# Reading a minibinder interface with a C-type lysozyme inhibitor domain

The target, a C-type lysozyme inhibitor domain-containing protein from Dyella: MRPCLRPLLRIAVFGLTALPPAAALAETQYLQPIPVDGSSARDYQCQGGKSLQVSYFNQRDGQSFAILTVGNKRLLFVDTVAASGVKYMAGRYTWWTKGERGDLYDALAGPNAAPMLSACMARATK

The starting design, a 64-residue minibinder: MKIYIMKVDEDEPPQLEVLEVPDDEDTSLKVVEELRKKFPDHLVARYYVQGGIPKVEAYNPKNR

Structure prediction before any mutation:
Amino acid sequence: MRPCLRPLLRIAVFGLTALPPAAALAETQYLQPIPVDGSSARDYQCQGGKSLQVSYFNQRDGQSFAILTVGNKRLLFVDTVAASGVKYMAGRYTWWTKGERGDLYDALAGPNAAPMLSACMARATK
Amino acid sequence: MKIYIMKVDEDEPPQLEVLEVPDDEDTSLKVVEELRKKFPDHLVARYYVQGGIPKVEAYNPKNR
């Protein structure tokens, strides 16, 4: 059924003799593994009886990352410089932690809007 | 600009990988879409600086 290689000898393709397009070779995107020194999941209890689980990953001497679900979307958050605590950003959302407390913000709600999830306090691990 | 990709796997520790691409919106979005097609269960995020301000754009997995 699919040994079409001989009828597909397609010398016409070699008539073009294009190397794989330089774009394909230039688009050889080298995914480089990032060693993660720590991995922890934290359960938070937030105002209004809401809860949130956040998984944290830290690159040694580099970025910190968080995975959490906002609505129905599981998103990879990346830390950015903050005056206090740690701001993890994913598009319009910011998960801002200070010690055991975190708050989840939506930039589309405006700079003065209350957090989507407020006063989230981490449970002790064990 | 950096594009981060992470596999969320029930059976092993999460795997985080990075790719550096030019700071070009059209190019970087094409790369994101290629990665999301090739790795439909992975989380993808772009980290870049615009006007001196760090920006992060995140994309849920294609299979969600």
């Amino acid at each position: 059924m699919r040994p079409c290689l001989r009828p597909l000898l397609r010398i016409a393709v070699f008539g073009l003799t294009a190397l794989p397009p330089a774009a394909a070779l230039a688009e050889t995107q080298y995914l480089q593994p990032i060693p993660v020194d720590g991995s922890s999941a934290r359960d938070y209890q937030c105002q209004g009886g809401k809860s949130l689980q956040v998984s944290y990953f830290n690159q040694r001497d580099g970025q910190s990352f968080a995975i959490l679900t906002v609505g129905n979307k599981r998103l990879l958050f990346v830390d950015t410089v903050a005056a206090s605590g740690v701001k993890y950003m994913a598009g319009r959302y910011t998960w801002w932690t200070k010690g055991e407390r975190g708050d989840l913000y939506d930039a589309l709600a405006g700079p003065n809007a209350a957090p989507m999830l407020s006063a989230c306090m981490a449970r002790a691990t064990k | 600009m950096k594009i981060y990709i992470m596999k969320v796997d029930e059976d092993e520790p999460p795997q985080l990988e990075v790719l550096e691409v030019p700071d070009d919106e059209d190019t970087s979005l094409k790369v994101v879409e290629e990665l999301r097609k090739k790795f439909p269960d992975h989380l993808v995020a772009r980290y870049y600086v615009q006007g001196g301000i760090p920006k992060v754009e995140a994309y849920n997995p294609k299979n969600r």

The site is built around target strands carrying F57, F65, I67, L75, L76 and V78, with loop residues L31 to V36 on one side and G91 on another. The binder covers it with four strands, a helix and nearby loops. All structures and binding outcomes here are computed predictions, with no affinity measurements behind them.

Each candidate carries binder mutations and is compared with the reference, the best design up to that point.

## The middle of the sheet

The first candidate, L43W in strand 3, is predicted to diminish binding sharply. Leucine lies against target I67, R74, L75 and L76. Tryptophan loses L75, and binder M6 slips off target I67. Although binder Y4 gains a hydrogen bond to target Q63, the rigid indole probably displaces more than it fills.

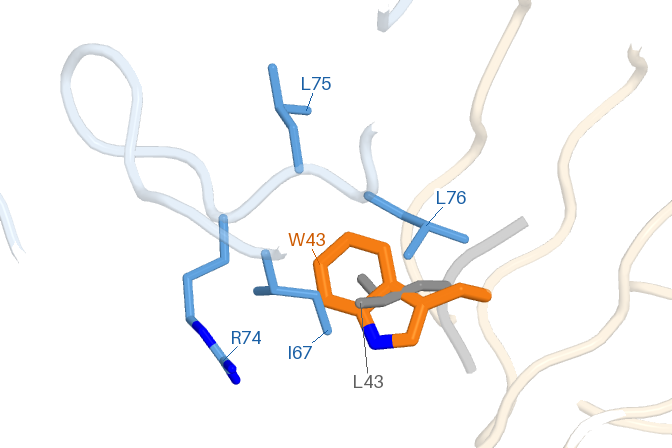
L43W beside target I67, R74, L75 and L76, with the old side chain gray, the new one orange and target residues blue. Dashes in these pictures mark polar contacts in a single prediction; the text follows the consensus of the predictions, so the two can differ.

M6Y, in strand 1, scores far below the reference. Methionine reaches into a hydrophobic patch formed by target F57, I67 and L76. With tyrosine, the complex cannot be modelled reliably, so there are no new contacts to read. A flexible, nonpolar chain may suit this patch better than a stiff ring with a hydroxyl.

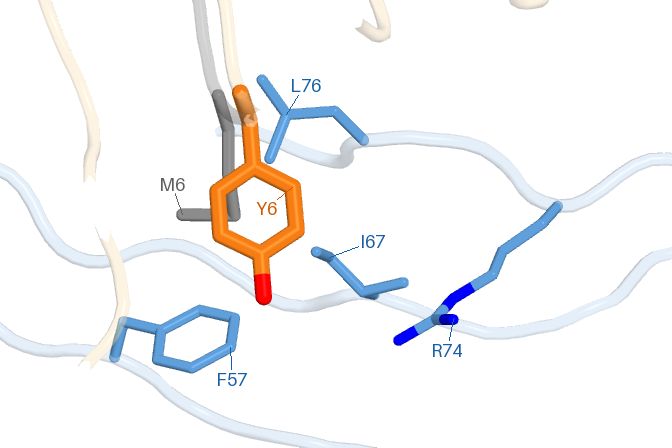
M6Y near target F57, I67, R74 and L76.

With L16N in strand 2, predicted affinity decreases steeply. L16 forms a backbone hydrogen bond with target I34 while its side chain touches I34, V36 and F65. The asparagine variant yields no trustworthy binding arrangement, plausibly because a polar amide is costly to bury among these greasy neighbors.

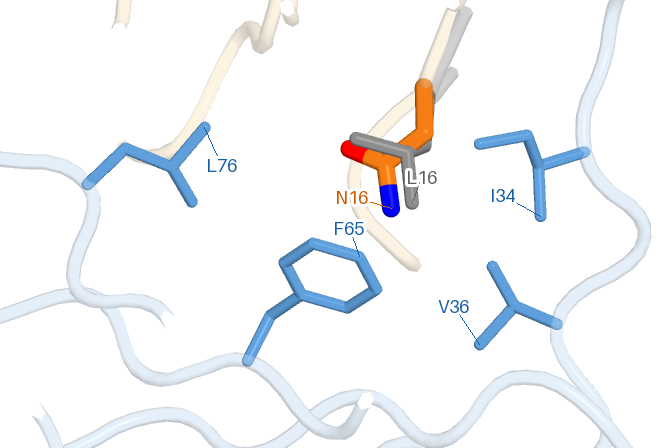
L16N laid onto the earlier design's pose, with target I34, V36, F65 and L76.

## The flanks of the sheet

Y47W, in strand 3, is predicted to be neutral. Tryptophan keeps tyrosine's contact with target V78 and adds Q63, while binder Y4 and N60 gain hydrogen bonds to the target. Either aromatic seems to fit, but extra contacts do not guarantee a better prediction. Tyrosine stays.

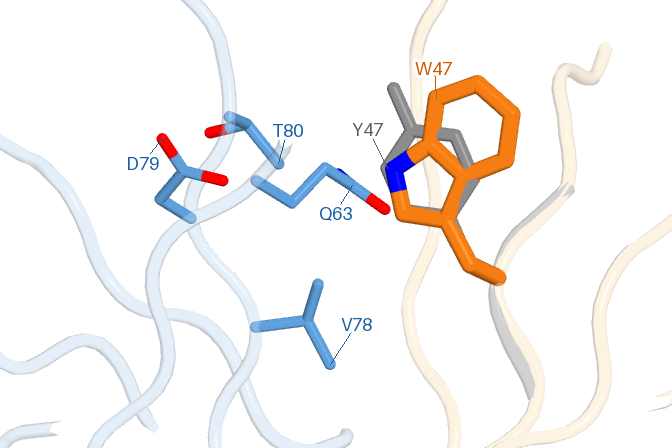
Y47W with target Q63, V78, D79 and T80.

For A58S in strand 4, the modelled interaction gets stronger. Alanine rests against target L75 and A90. Serine preserves both contacts and adds a hydrogen bond to the backbone of target L76. The likely advantage is a polar group that finds a partner while adding little bulk. This candidate becomes the reference.

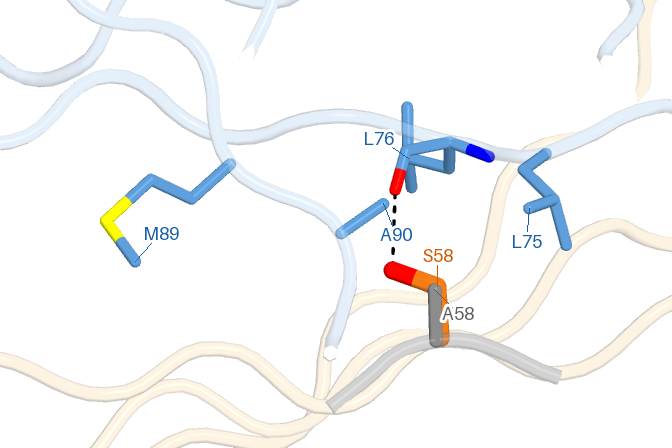
A58S among target L75, L76, M89 and A90.

L19V, in strand 2, leaves predicted affinity about the same. The shorter side chain trades target Y30 for L31, and binder V8 picks up target R74. Exchanging one hydrophobic neighbor for another appears to be an even trade, and leucine is retained.

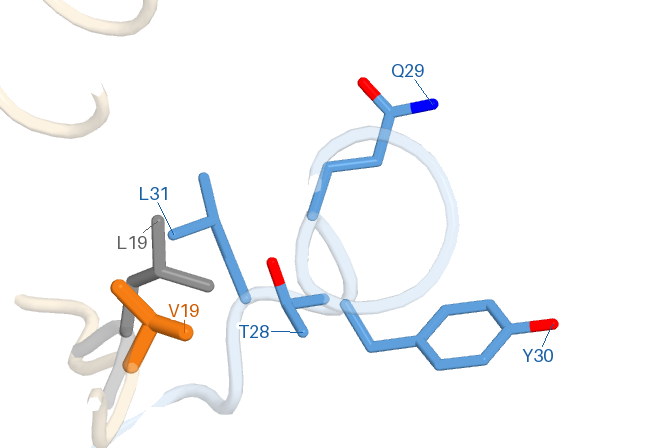
L19V alongside target T28, Q29, Y30 and L31.

The loop mutation P14F is predicted to be strongly deleterious. Proline touches target F57, and phenylalanine reaches V36 as well. However, binder M6 loses target F57, and binder L43 loses target I67 and R74. The large ring may unsettle the central packing, or the loop may need proline's restricted backbone.

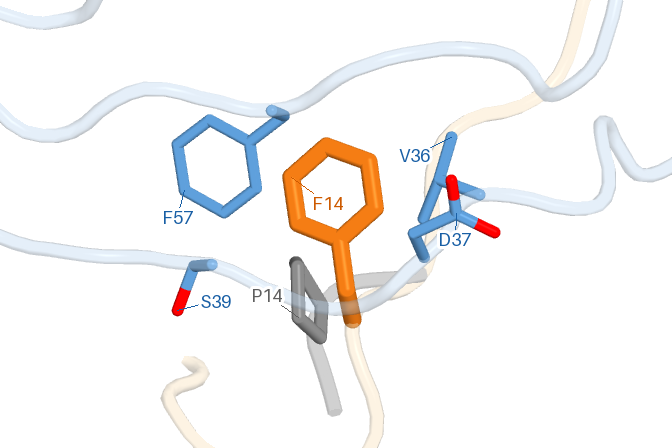
P14F near target V36, D37, S39 and F57.

P54R, in strand 4, scores level with the reference. Both residues touch target T80, and binder Y47 gains target Q63. Arginine finds no salt bridge, so its charge seems to offer nothing here. Proline remains.

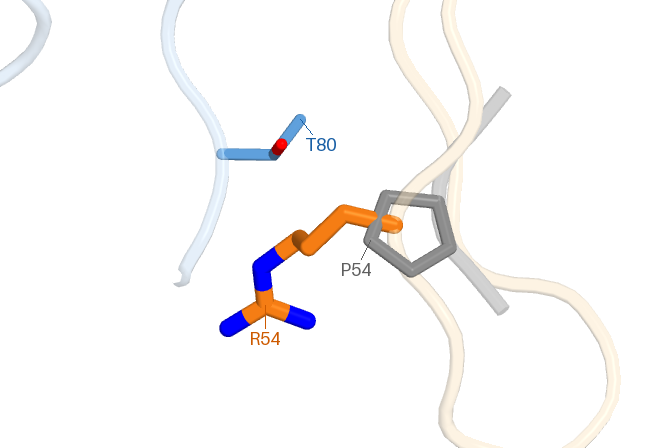
P54R next to target T80.

## Strand side chains and their neighbors

One candidate combines L16I in strand 2, F39Y in a loop and S58T in strand 4, and the modelled interaction gets weaker. Isoleucine keeps the backbone bond to target I34 but loses V36. Tyrosine sits more firmly on target L31. Threonine loses serine's hydrogen bond and its contact with target L75, only grazing A90 and G91. Branching close to the backbone may fit poorly at 16 or 58, but the effects cannot be separated.

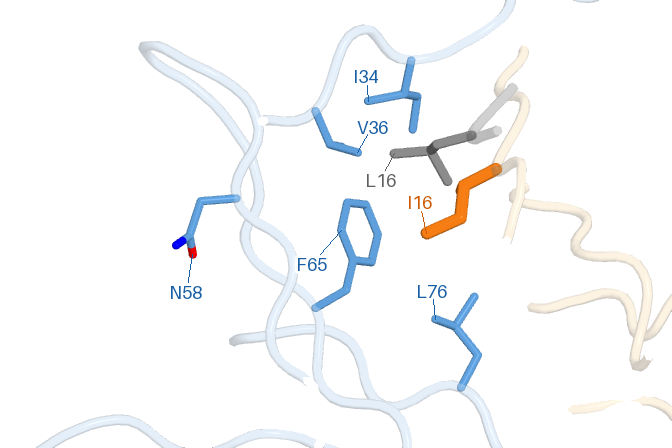
L16I with target I34, V36, N58, F65 and L76.

Together, M6F, V18I and Y59L, in strands 1, 2 and 4, are predicted to diminish binding. Phenylalanine keeps methionine's partners and adds target F65, while position 59 remains marginal to the interface. I18 still touches target I34 but lacks valine's backbone bond to Q32, and binder I5, L16 and E17 each lose a contact with the same target loop. Loosening along that edge could explain the result, whichever mutation causes it.

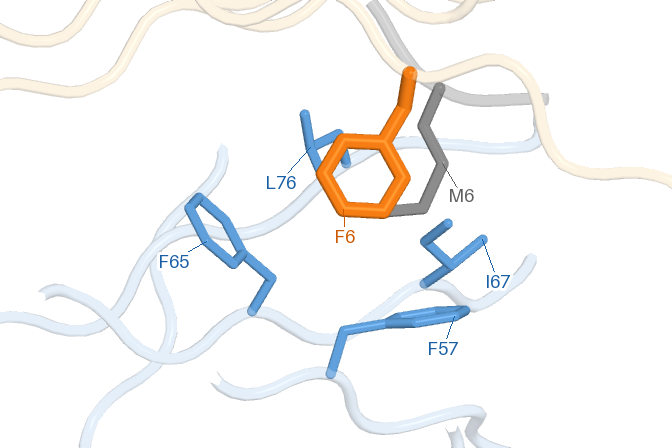
M6F among target F57, F65, I67 and L76.

Predicted affinity decreases greatly with loop mutation P14R, E20Q in strand 2 and A45V in strand 3. Arginine gives up proline's contact with target F57, and position 20 has no lasting contact in either form. Valine touches target L76 as alanine does. Nearby, binder L43 loses target I67 and R74, and binder S58 loses its hydrogen bond. Crowding at 45 and a changed loop at 14 are both possible causes.

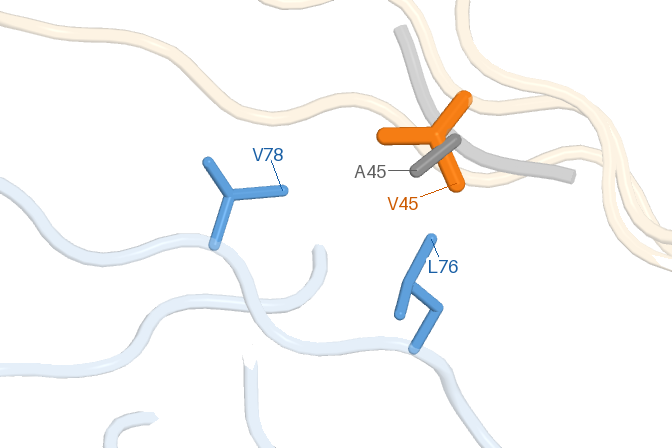
A45V beside target L76 and V78.

V56G, in strand 4, scores well below the reference, a large drop. The backbone hydrogen bond to target G91 survives, but valine's packing against V78 and M89 disappears. Backbone pairing alone is apparently insufficient, and glycine may also make the strand less stable.

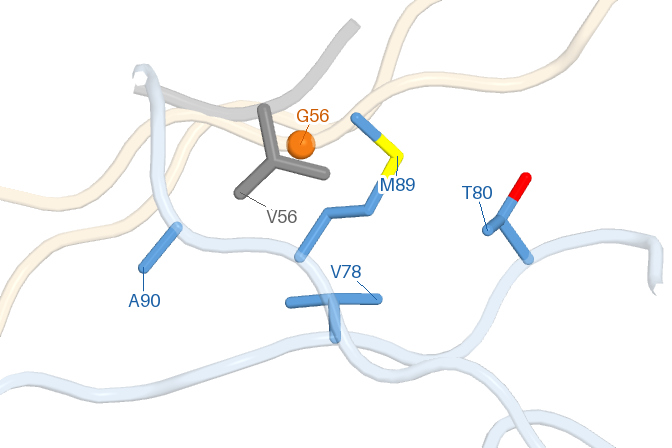
V56G with target V78, T80, M89 and A90.

## The binder's loops

D11G, in the loop between strands 1 and 2, is predicted to boost binding. Neither residue touches the target consistently, so contacts do not explain the gain. Glycine might ease the turn, or removing a negative charge might help. The mutation joins A58S in the reference.

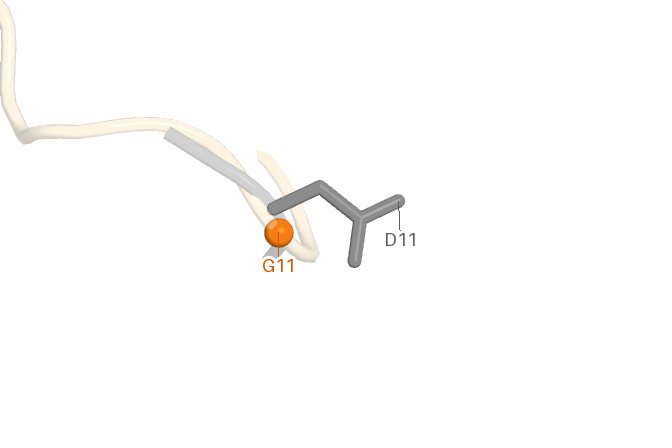
D11G, with no target residue close enough to be drawn.

The combination of V8A and N60P in loops with E17M in strand 2 is predicted to be beneficial. Alanine keeps valine's contact with target F57, and its backbone now hydrogen-bonds to target R74. Methionine retains target L31 but gives up glutamate's contacts with Q32 and P33. Proline loses asparagine's bond to the target R74 backbone, keeps K73 and adds L75. Better-seated loops or a nonpolar partner for target L31 could be responsible, but no mutation is tested alone. All three are carried forward.

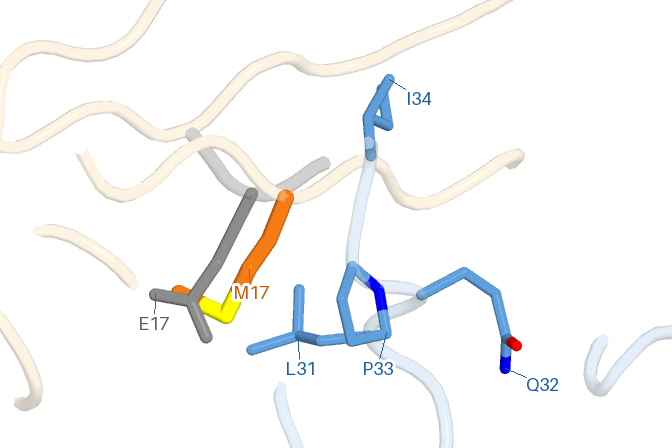
E17M along target L31, Q32, P33 and I34.

## Strand 2 and the patch around target L76

A candidate with M6Q, L19Y and Y59D, in strands 1, 2 and 4, scores below this reference. Tyrosine keeps target Y30, adds A26 and L31, and hydrogen-bonds to the A26 backbone. Position 59 only brushes target L75, before and after. Glutamine keeps target F57 but loses I67 and L76, so gains at the rim may be outweighed by a polar group in the hydrophobic center.

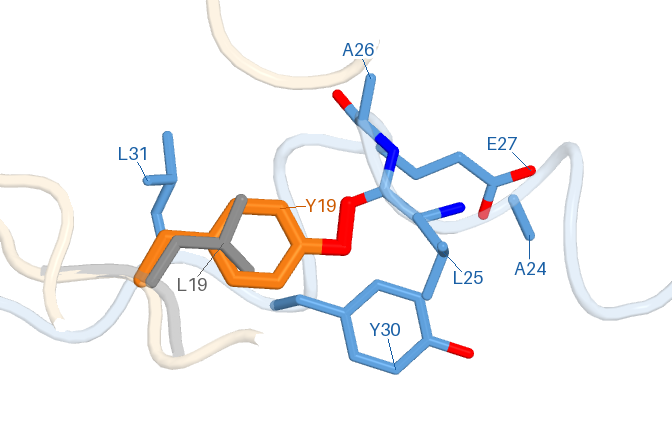
L19Y near target A24, L25, A26, E27, Y30 and L31.

The modelled interaction gets much weaker with V18I in strand 2, loop mutation F39L and A45M in strand 3. This time I18 keeps the backbone bond to target Q32 and also packs against that residue. Leucine makes little of phenylalanine's contact with target L31. Methionine extends beyond target L76 to F77 and V78, while binder Y4 loses target V78 and binder A8 loses target F57. Bulk at 45 is one suspect among the three.

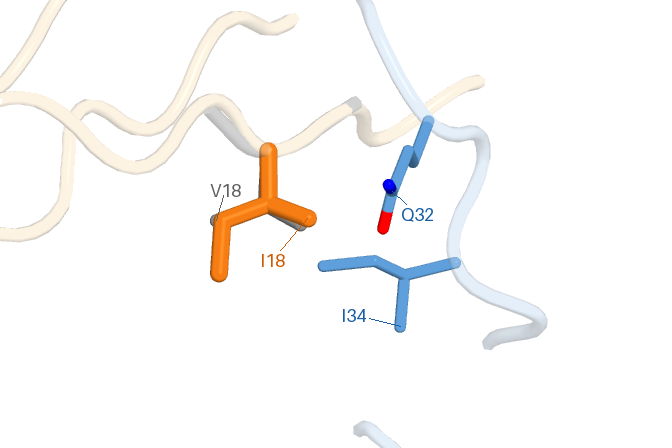
V18I beside target Q32 and I34.

A45L on its own, in strand 3, is predicted to be highly deleterious. Leucine adds target V78 to alanine's contact with L76, but binder M6 and A8 both lose target F57, and binder P14 shifts from target V36 to I67. A larger side chain probably wedges the surfaces out of their close fit, which would also fit the valine and methionine candidates.

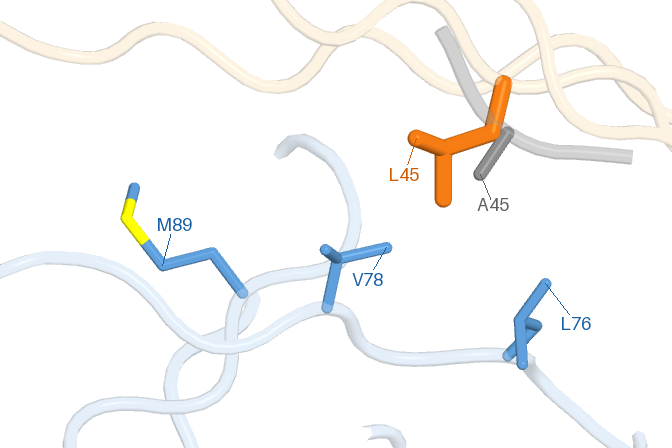
A45L against target L76, V78 and M89.

## The whole interface

The best design carries V8A, D11G, E17M, A58S and N60P. It scores far above the starting design, and its interface is predicted with confidence.

Its sequence: MKIYIMKADEGEPPQLMVLEVPDDEDTSLKVVEELRKKFPDHLVARYYVQGGIPKVESYPPKNR

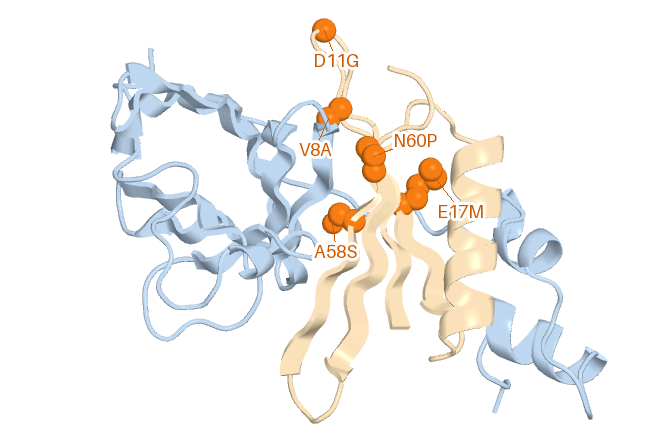
The final complex, with the target pale blue, the binder pale orange and side chains that differ from the start as orange spheres.

The predictions favor a closely fitted hydrophobic center. Binder M6 and L43 cover the target patch of F57, I67, L75 and L76, binder L16 meets target I34, V36 and F65, and binder V56 meets target V78 and M89. Medium-sized nonpolar side chains suit these positions, with a small alanine at 45 and proline at 14. Binder Y4 and an aromatic at 47 complete the packing around target V78.

Backbone hydrogen bonds hold the edges, joining binder 16, 18 and 56 to target I34, Q32 and G91. The models also prefer serine at binder 58, bonded to the target L76 backbone, glycine at 11, and A8, M17 and P60 as a set. Binder positions 19, 47 and 54 each tolerate the single substitution tried.

The predictions argue against large rings at binder 6, 14 and 43, polar side chains at 6 and 16, added bulk at 45, and removing the side chain at 56. On this target, a new contact is worth little if it costs the central packing.